A binder at this site had to cover hydrophobic side chains while also satisfying the charged and polar groups around them, on a surface pieced together from helices, strands and loops. The target was a VOC domain-containing protein from Marinomonas, possibly a single domain of a longer chain, and the binder was a helical minibinder of 82 residues. All structures and binding outcomes here were computed, and none was checked by experiment.

Target sequence: MIKRFDGMVLTVSDVVRSQAFYKTVFNMEPITEGSCKGVRFEEQTIWLQSIGEELRHHALEGASHIVLLTILPPETLSEHFQSLQVELLEPPKDQGTFVMFLMHDLDRNLIAVKSLKQDD

Starting binder: PFWEAIFDREPGDEEFDAYAIKLFMAAERIVREYGENAGAAYRELRELIRRRVELEDLRERLLAAFDESYASAMRWWREENQ

In silico complex, binder last:
């Protein structure tokens, strides 16, 4: 029946600025399809819509919680975030098979990034 | 202070997005570390932007982005600490 997440809609204050954020911080690819803008990674899309220009629903700033998985090792991901001076909301959390990094996007949506530990 | 490293070299015009993101992150950290007393750190970083960004258009855009980021961070902090 359901195969996978295909995408989501995220409400932001500035679509172009948010495309730049997700590209710079997570290396997602900015896309435009018709009047819709977003970012794409793997087989998924995060569509970005402006507050007050939503087509269907209103959302408050910070209403969303996004969980991402990366194959980058935790130390590599940590160095990447440090180079961008990313402000983590708490110290990275070791949860066994992965380390979790918690942060905000430009509109205080929560982003949790799970980094898989490497044994070899 | 941690924000001194943001401007190790002078930003070029095409680097607005990267620096605006760094300033957003700095605003988040300033507000988290100082709370209601964040004003002094905010003013210091704002002055650093004025000194280190020579291109006037870039400087004004970065100042505006930083001011908005700080105001948003303070608004969010106040709601969480009411």
């Amino acid at each position: 029946m359901i195969k996978r997440f295909d995408g989501m809609v995220l409400t932001v204050s500035d679509v172009v600025r948010s495309q730049a954020f997700y590209k710079t911080v997570f290396n997602m690819e900015p896309i435009t399809e018709g009047s819709c803008k977003g970012v794409r990674f793997e087989e998924q899309t995060i569509w970005l819509q402006s507050i007050g220009e939503e087509l269907r629903h209103h959302a408050l700033e910070g209403a969303s919680h996004i969980v991402l998985l990366t194959i980058l090792p935790p130390e590599t991901l940590s160095e990447h975030f440090q180079s961008l001076q990313v402000e983590l909301l708490e110290p990275p959390k070791d949860q066994g098979t992965f380390v979790m990094f918690l942060m905000h996007d430009l509109d205080r949506n929560l982003i949790a990034v799970k980094s898989l530990k490497q044994d070899d | 202070p941690f924000w001194e490293a943001i401007f190790d070299r002078e930003p070029g015009d095409e680097e607005f997005d990267a620096y605006a993101i760094k300033l957003f992150m700095a605003a988040e950290r300033i507000v988290r570390e100082y709370g209601e007393n964040a004003g002094a750190a905010y003013r210091e970083l704002r002055e650093l932007i004025r000194r280190r960004v020579e291109l006037e258009d870039l400087r004004e855009r970065l100042l505006a982005a930083f001011d908005e980021s700080y105001a948003s961070a303070m608004r969010w902090w106040r709601e969480e600490n009411q």

The binder's second helix made most of the initial interface. Its I21, F24 and M25 lay across a stretch running from the target's F21 to its L106, while its E28 and R32 paired with the target's R108 and E87, respectively. From the fourth helix, W76 rested against the target's G62 and R108.

## Candidate 1: F24E

The F24E swap ranked lower than the starting design. The binder's phenylalanine, on the second helix, had lain against the target's D105 and L106, and with glutamate there the complex could not be modelled reliably. Losing the ring probably left the leucine uncovered, and a carboxylate beside an aspartate may have added repulsion.

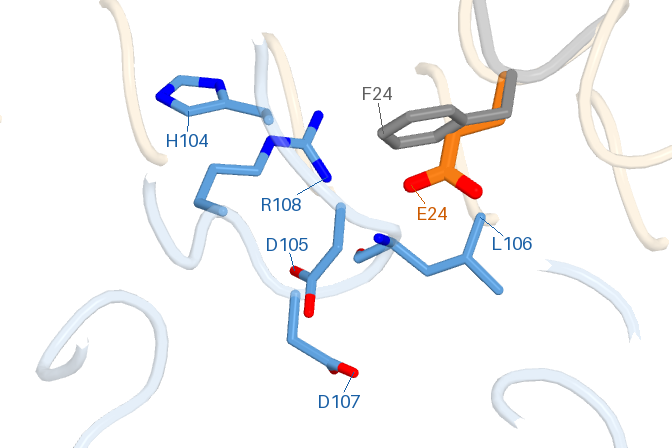
The F24E swap, overlaid on the earlier pose near target residues D105, L106 and R108, with the old side chain gray, the new one orange and the target's residues blue. Each close-up shows one of several predicted models, with close polar atoms joined by dashes; a bond that most other predictions lack is treated as absent in the text.

## Candidate 2: A73V

With A73V, predicted affinity was lower than for the starting design. This alanine, on the binder's fourth helix, only grazed the target's R108, and the valine variant gave no dependable binding geometry. A light contact need not mean spare room, and I suspect the branched side chain was too bulky.

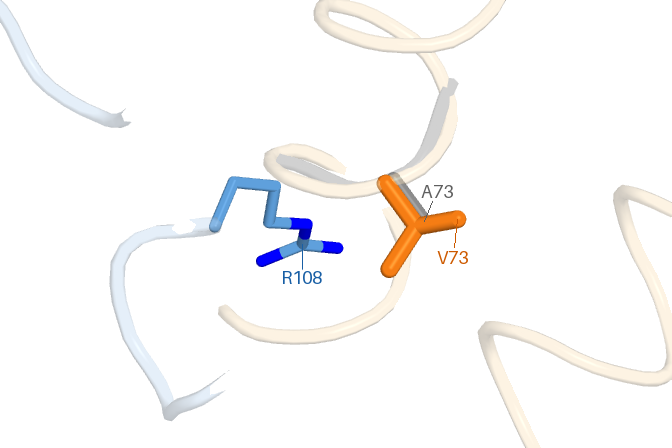
The A73V swap, superimposed on the earlier pose beside the target's R108.

## Candidate 3: A73Q

A73Q also ranked below the starting design. Glutamine is more flexible than valine and could in principle have offered a hydrogen bond where the alanine met the target's R108. No convincing complex emerged, however, so added polarity apparently did not make up for added size.

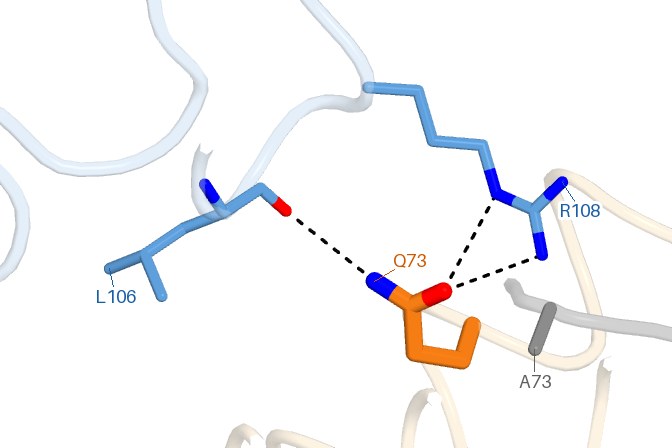
The A73Q swap with target residues L106 and R108.

## Candidate 4: A73M

The A73M variant was predicted to bind more weakly than the starting design. Methionine is unbranched, nonpolar and adaptable, yet the binder's placement again became uncertain. Valine, glutamine and methionine are all larger than alanine, so crowding near the target's R108 was the simplest reading, though there was no trustworthy structure to confirm it.

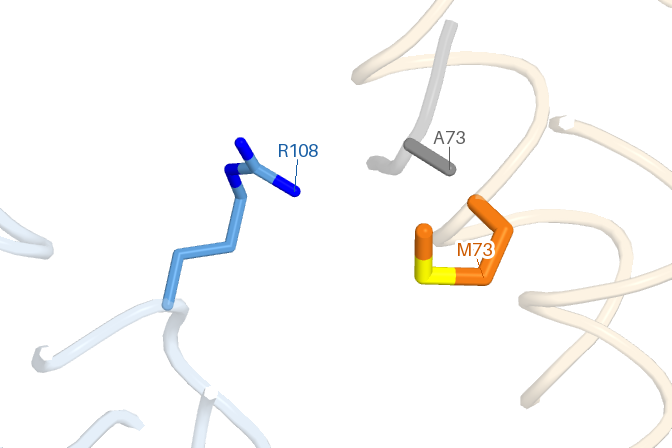
The A73M swap next to the target's R108.

## Candidate 5: I21Q

Swapping in I21Q lowered predicted affinity relative to the starting design. The binder's isoleucine projected from the second helix onto the target's F21 and T24, and with glutamine no reliable arrangement was found. An amide is costly to remove from water, and an aromatic face probably offered it little in return.

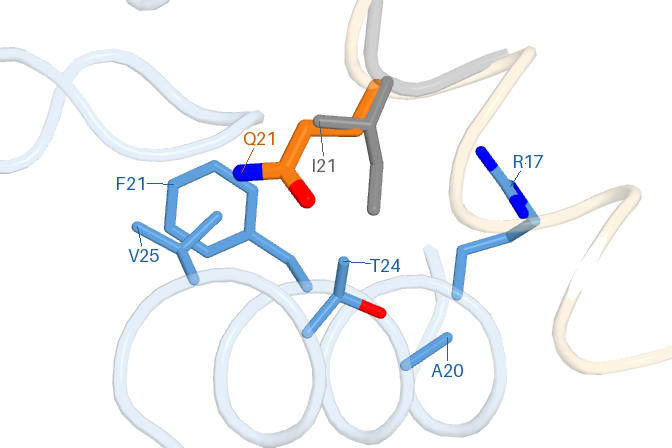
The I21Q swap, placed on the earlier pose among target residues A20, F21, T24 and V25.

## Candidate 6: R29N

R29N ranked lower than the starting design. The arginine, on the binder's second helix, had lain along the target's E87, whereas the asparagine variant had no well-defined docking position. Asparagine is shorter, uncharged and less comfortable in a helix, and any of these differences could have mattered beside that glutamate.

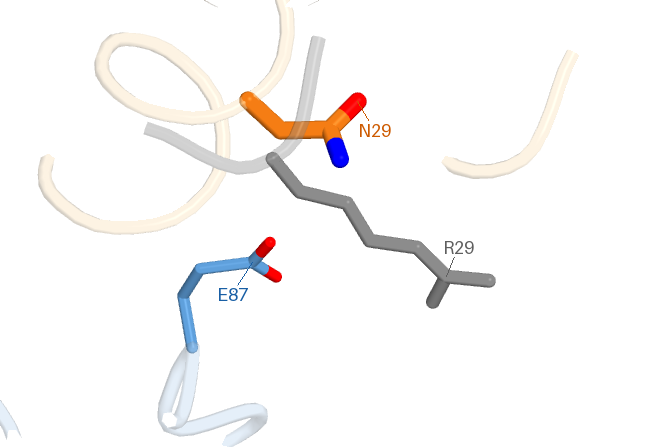
The R29N swap and the target's E87.

## Candidate 7: I21S

Predicted affinity fell with I21S, again relative to the starting design. Serine offers very little surface to replace the isoleucine's contact with the target's F21 and T24, and the modelled complex was unreliable. Taken with the glutamine result, this suggested that the position needed hydrophobic bulk.

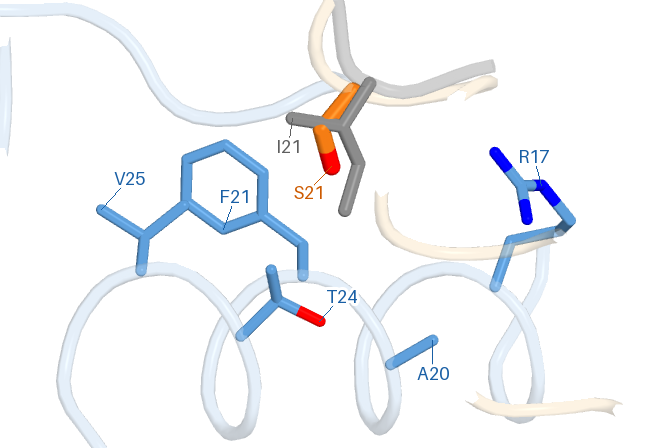
The I21S swap, overlaid on the earlier pose near target residues A20, F21, T24 and V25.

## Candidate 8: F16Y

F16Y ranked about level with the starting design, which remained the best design so far. Although this position lay on the binder's second helix, neither phenylalanine nor tyrosine made a lasting contact with the target. The added hydroxyl seemed to have no partner across the interface.

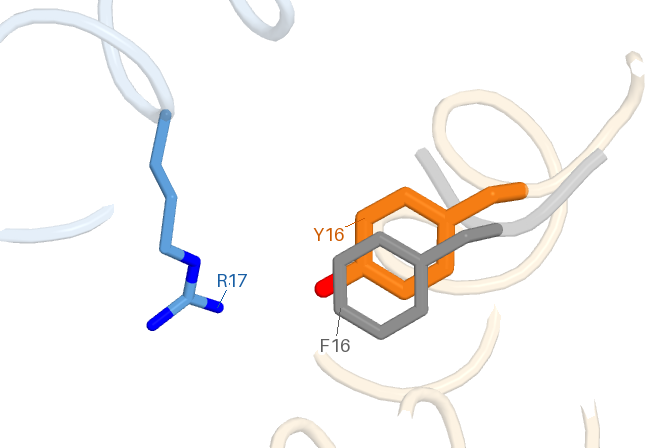
The F16Y swap, shown with the target's R17.

## Candidate 9: M25Y

The M25Y variant was predicted to bind much more tightly than the starting design and became the best design so far. On the second helix, methionine had nestled against the target's F21, Q85, V86 and E87. Tyrosine kept all these neighbours and added a hydrogen bond to the backbone of the target's H104. The binder's K22 also came to rest against the target's Q85.

The ring probably filled the space more firmly than a flexible methionine, while carrying its hydroxyl to a polar partner. Backbone groups make attractive partners because they usually move less than side chains. This swap alone could not separate the contribution of the ring from that of the hydroxyl.

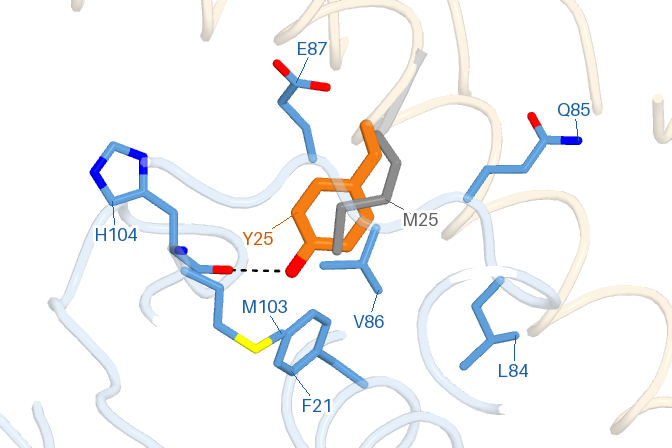
The M25Y swap amid target residues F21, Q85, V86, E87 and H104.

## Candidate 10: E68A

Adding E68A to the M25Y design left predicted affinity essentially unchanged, and the swap was not kept. The glutamate, on the binder's fourth helix, had formed a salt bridge with the target's R17, while alanine made no persistent contact. That ion pair apparently contributed little, as often happens when water competes well for both charges.

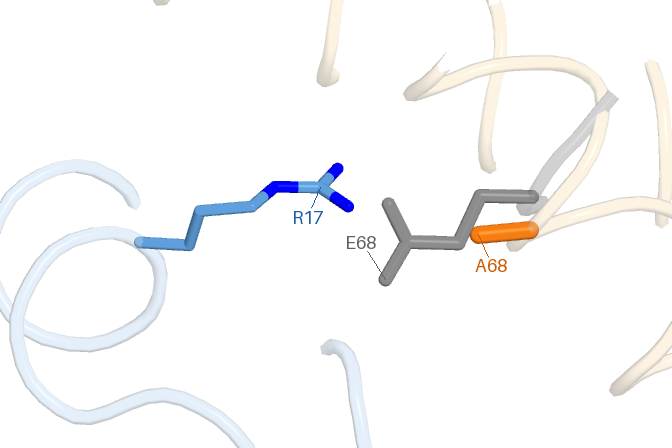
The E68A swap opposite the target's R17.

## Candidate 11: E68K

E68K ranked about the same as the M25Y design and was also set aside. It replaced the salt bridge with a positive charge close to the target's R17, a harsher test than simply removing the acid. The absence of a clear penalty suggested that this position was loosely constrained, perhaps because lysine could turn its tip toward solvent.

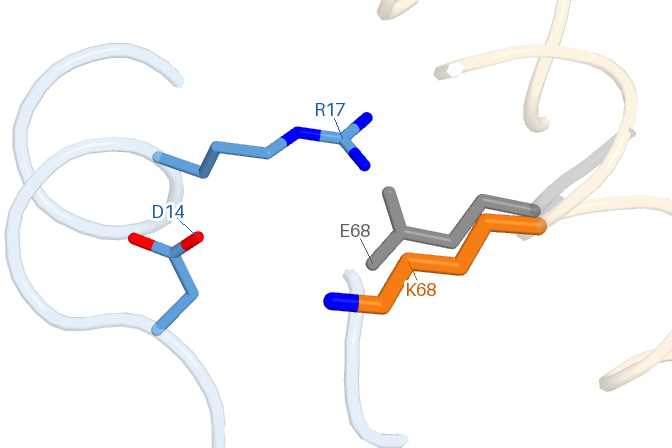
The E68K swap with target residues D14 and R17.

## Candidate 12: Y25L

With Y25L, predicted affinity was far lower than for the best design so far. Tyrosine had contacted the target's F21 and its Q85 to E87 loop, besides bonding to the H104 backbone, and leucine yielded no credible complex. Leucine has neither the reach nor the hydroxyl to make that bond. Since methionine had at least supported a defined interface, length and shape probably mattered here as well as hydrophobicity.

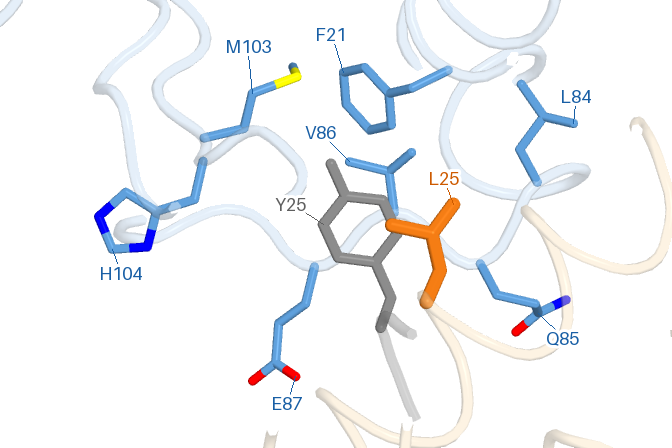
The Y25L swap surrounded by target residues F21, Q85, V86, E87 and H104.

## Candidate 13: F24M

F24M ranked far below the M25Y design. In that design the binder's F24 lay against the target's D105, L106 and R108, but methionine retained only L106. The hydrogen bond from the binder's S72 to the target's R108 disappeared too. A flat aromatic face suits an arginine side chain, and I inferred that the ring had helped hold R108 where the fourth helix could reach it.

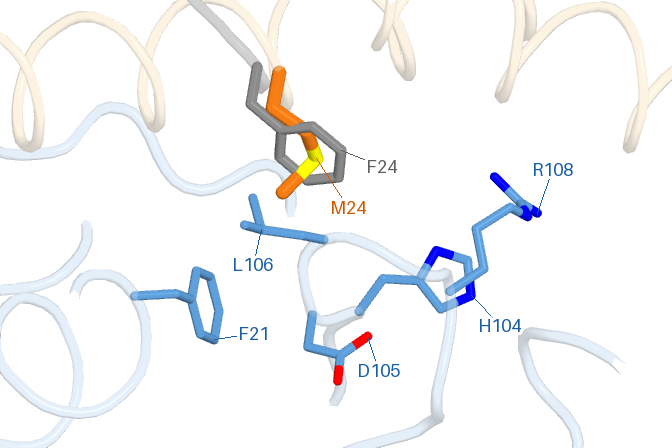
The F24M swap near target residues D105, L106 and R108.

## Candidate 14: F2V

F2V made no appreciable difference to predicted affinity, so the M25Y design stayed in place. The phenylalanine, near the start of the binder's first helix, merely brushed the target's Q85, and valine had no consistent contact. Unlike the ring at binder position 24, this one seemed dispensable to the interface.

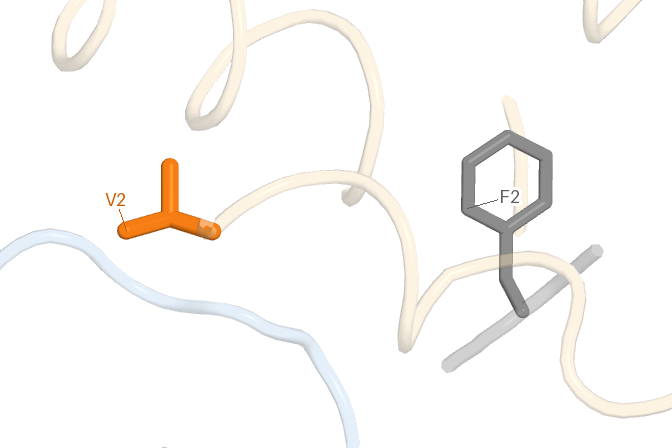
The F2V swap, with the old binder superimposed on the new pose and no target residue near enough to draw.

## Candidate 15: F24L

The F24L variant was predicted to bind much more weakly than the M25Y design. Like methionine, leucine kept the target's L106 but lost D105 and R108, and the binder's S72 again gave up its hydrogen bond to R108. The same losses with differently shaped nonpolar side chains, together with the glutamate result, pointed to a need for the broad aromatic ring.

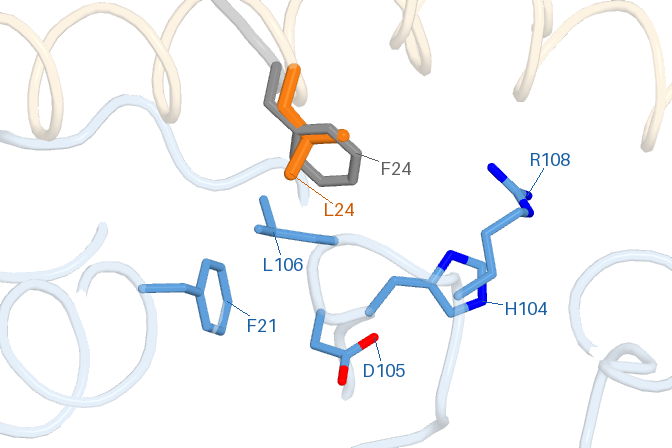
The F24L swap beside target residues D105, L106 and R108.

## Candidate 16: S69D

S69D ranked higher than the M25Y design and was carried forward with the tyrosine as the best design so far. The serine, on the binder's fourth helix, had made only glancing contact with the target's R17 and R108. Aspartate formed a salt bridge with R17, and the neighbouring binder residue E68 lost its own bridge to that arginine.

In effect, the arginine changed partners. Given how little the swaps at position 68 had mattered, a short acid at position 69 probably met it with better geometry, though the contacts alone did not establish why this pairing was preferable.

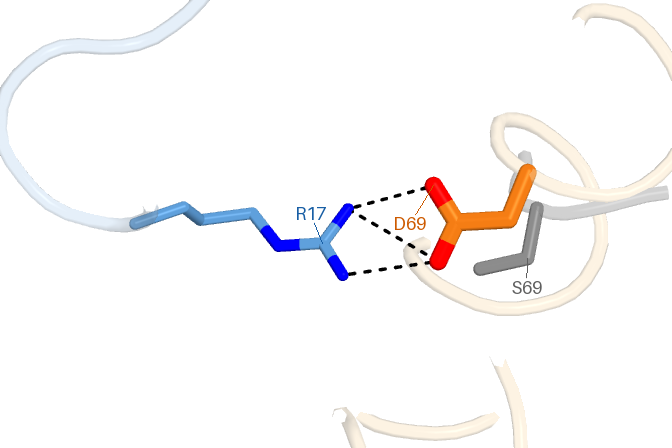
The S69D swap facing the target's R17.

## Candidate 17: W76Y

With W76Y, predicted affinity was lower than for the design carrying M25Y and S69D, and the swap was dropped. Tryptophan, on the fourth helix, had covered the target's E61, G62 and R108. Tyrosine kept R108 and picked up H104 but lost the E61 and G62 loop.

Contacts shifted elsewhere too. The binder's E14 gained a salt bridge with the target's K23, and its R29 gained both a salt bridge with E87 and a hydrogen bond to the Q85 backbone, while its I6 left the target's Q85. These new polar contacts evidently did not compensate, perhaps because only the larger indole could span the loop and the arginine together.

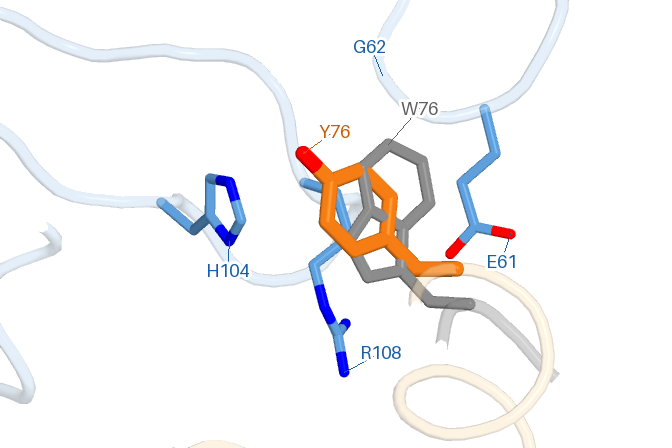
The W76Y swap among target residues E61, G62, H104 and R108.

## The final design

The best design overall carried M25Y and S69D. It ranked far higher than the starting design, and its interface was predicted with confidence.

Final binder: PFWEAIFDREPGDEEFDAYAIKLFYAAERIVREYGENAGAAYRELRELIRRRVELEDLRERLLAAFDEDYASAMRWWREENQ

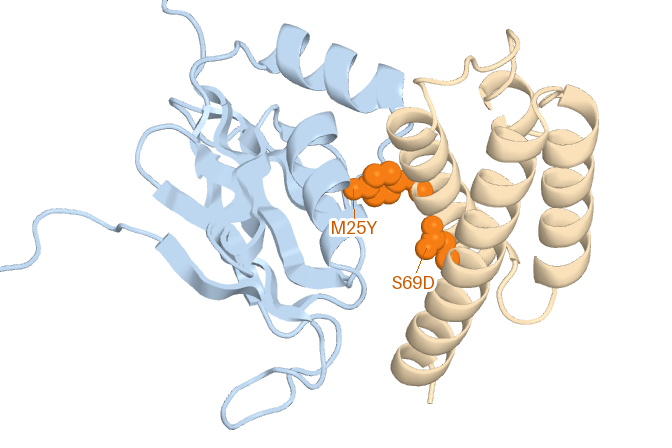
The whole final complex, with the target pale blue, the binder pale orange and the side chains changed by M25Y and S69D as orange spheres.

## What this target wants

The predictions favored a second helix with a hydrophobic side chain at binder position 21, against the target's F21, T24 and V25, and phenylalanine at 24, against its D105, L106 and R108. Above all they favored tyrosine at 25, lying between the target's F21 and its Q85 to E87 loop and bonding to the H104 backbone. Arginine was preferred to asparagine at 29, beside the target's E87.

On the fourth helix they favored aspartate at 69 for the target's R17, a small alanine at 73, and tryptophan at 76 across the target's E61, G62 and R108. The binder's E28 and S72 also engaged R108, and its R32 paired with E87, but these positions were never varied. Binder positions 2, 16 and 68 tolerated the swaps tried without benefit.

The changes to avoid, on these predictions, were polar residues at binder position 21, nonaromatic ones at 24, leucine at 25, extra bulk at 73 and the smaller tyrosine ring at 76.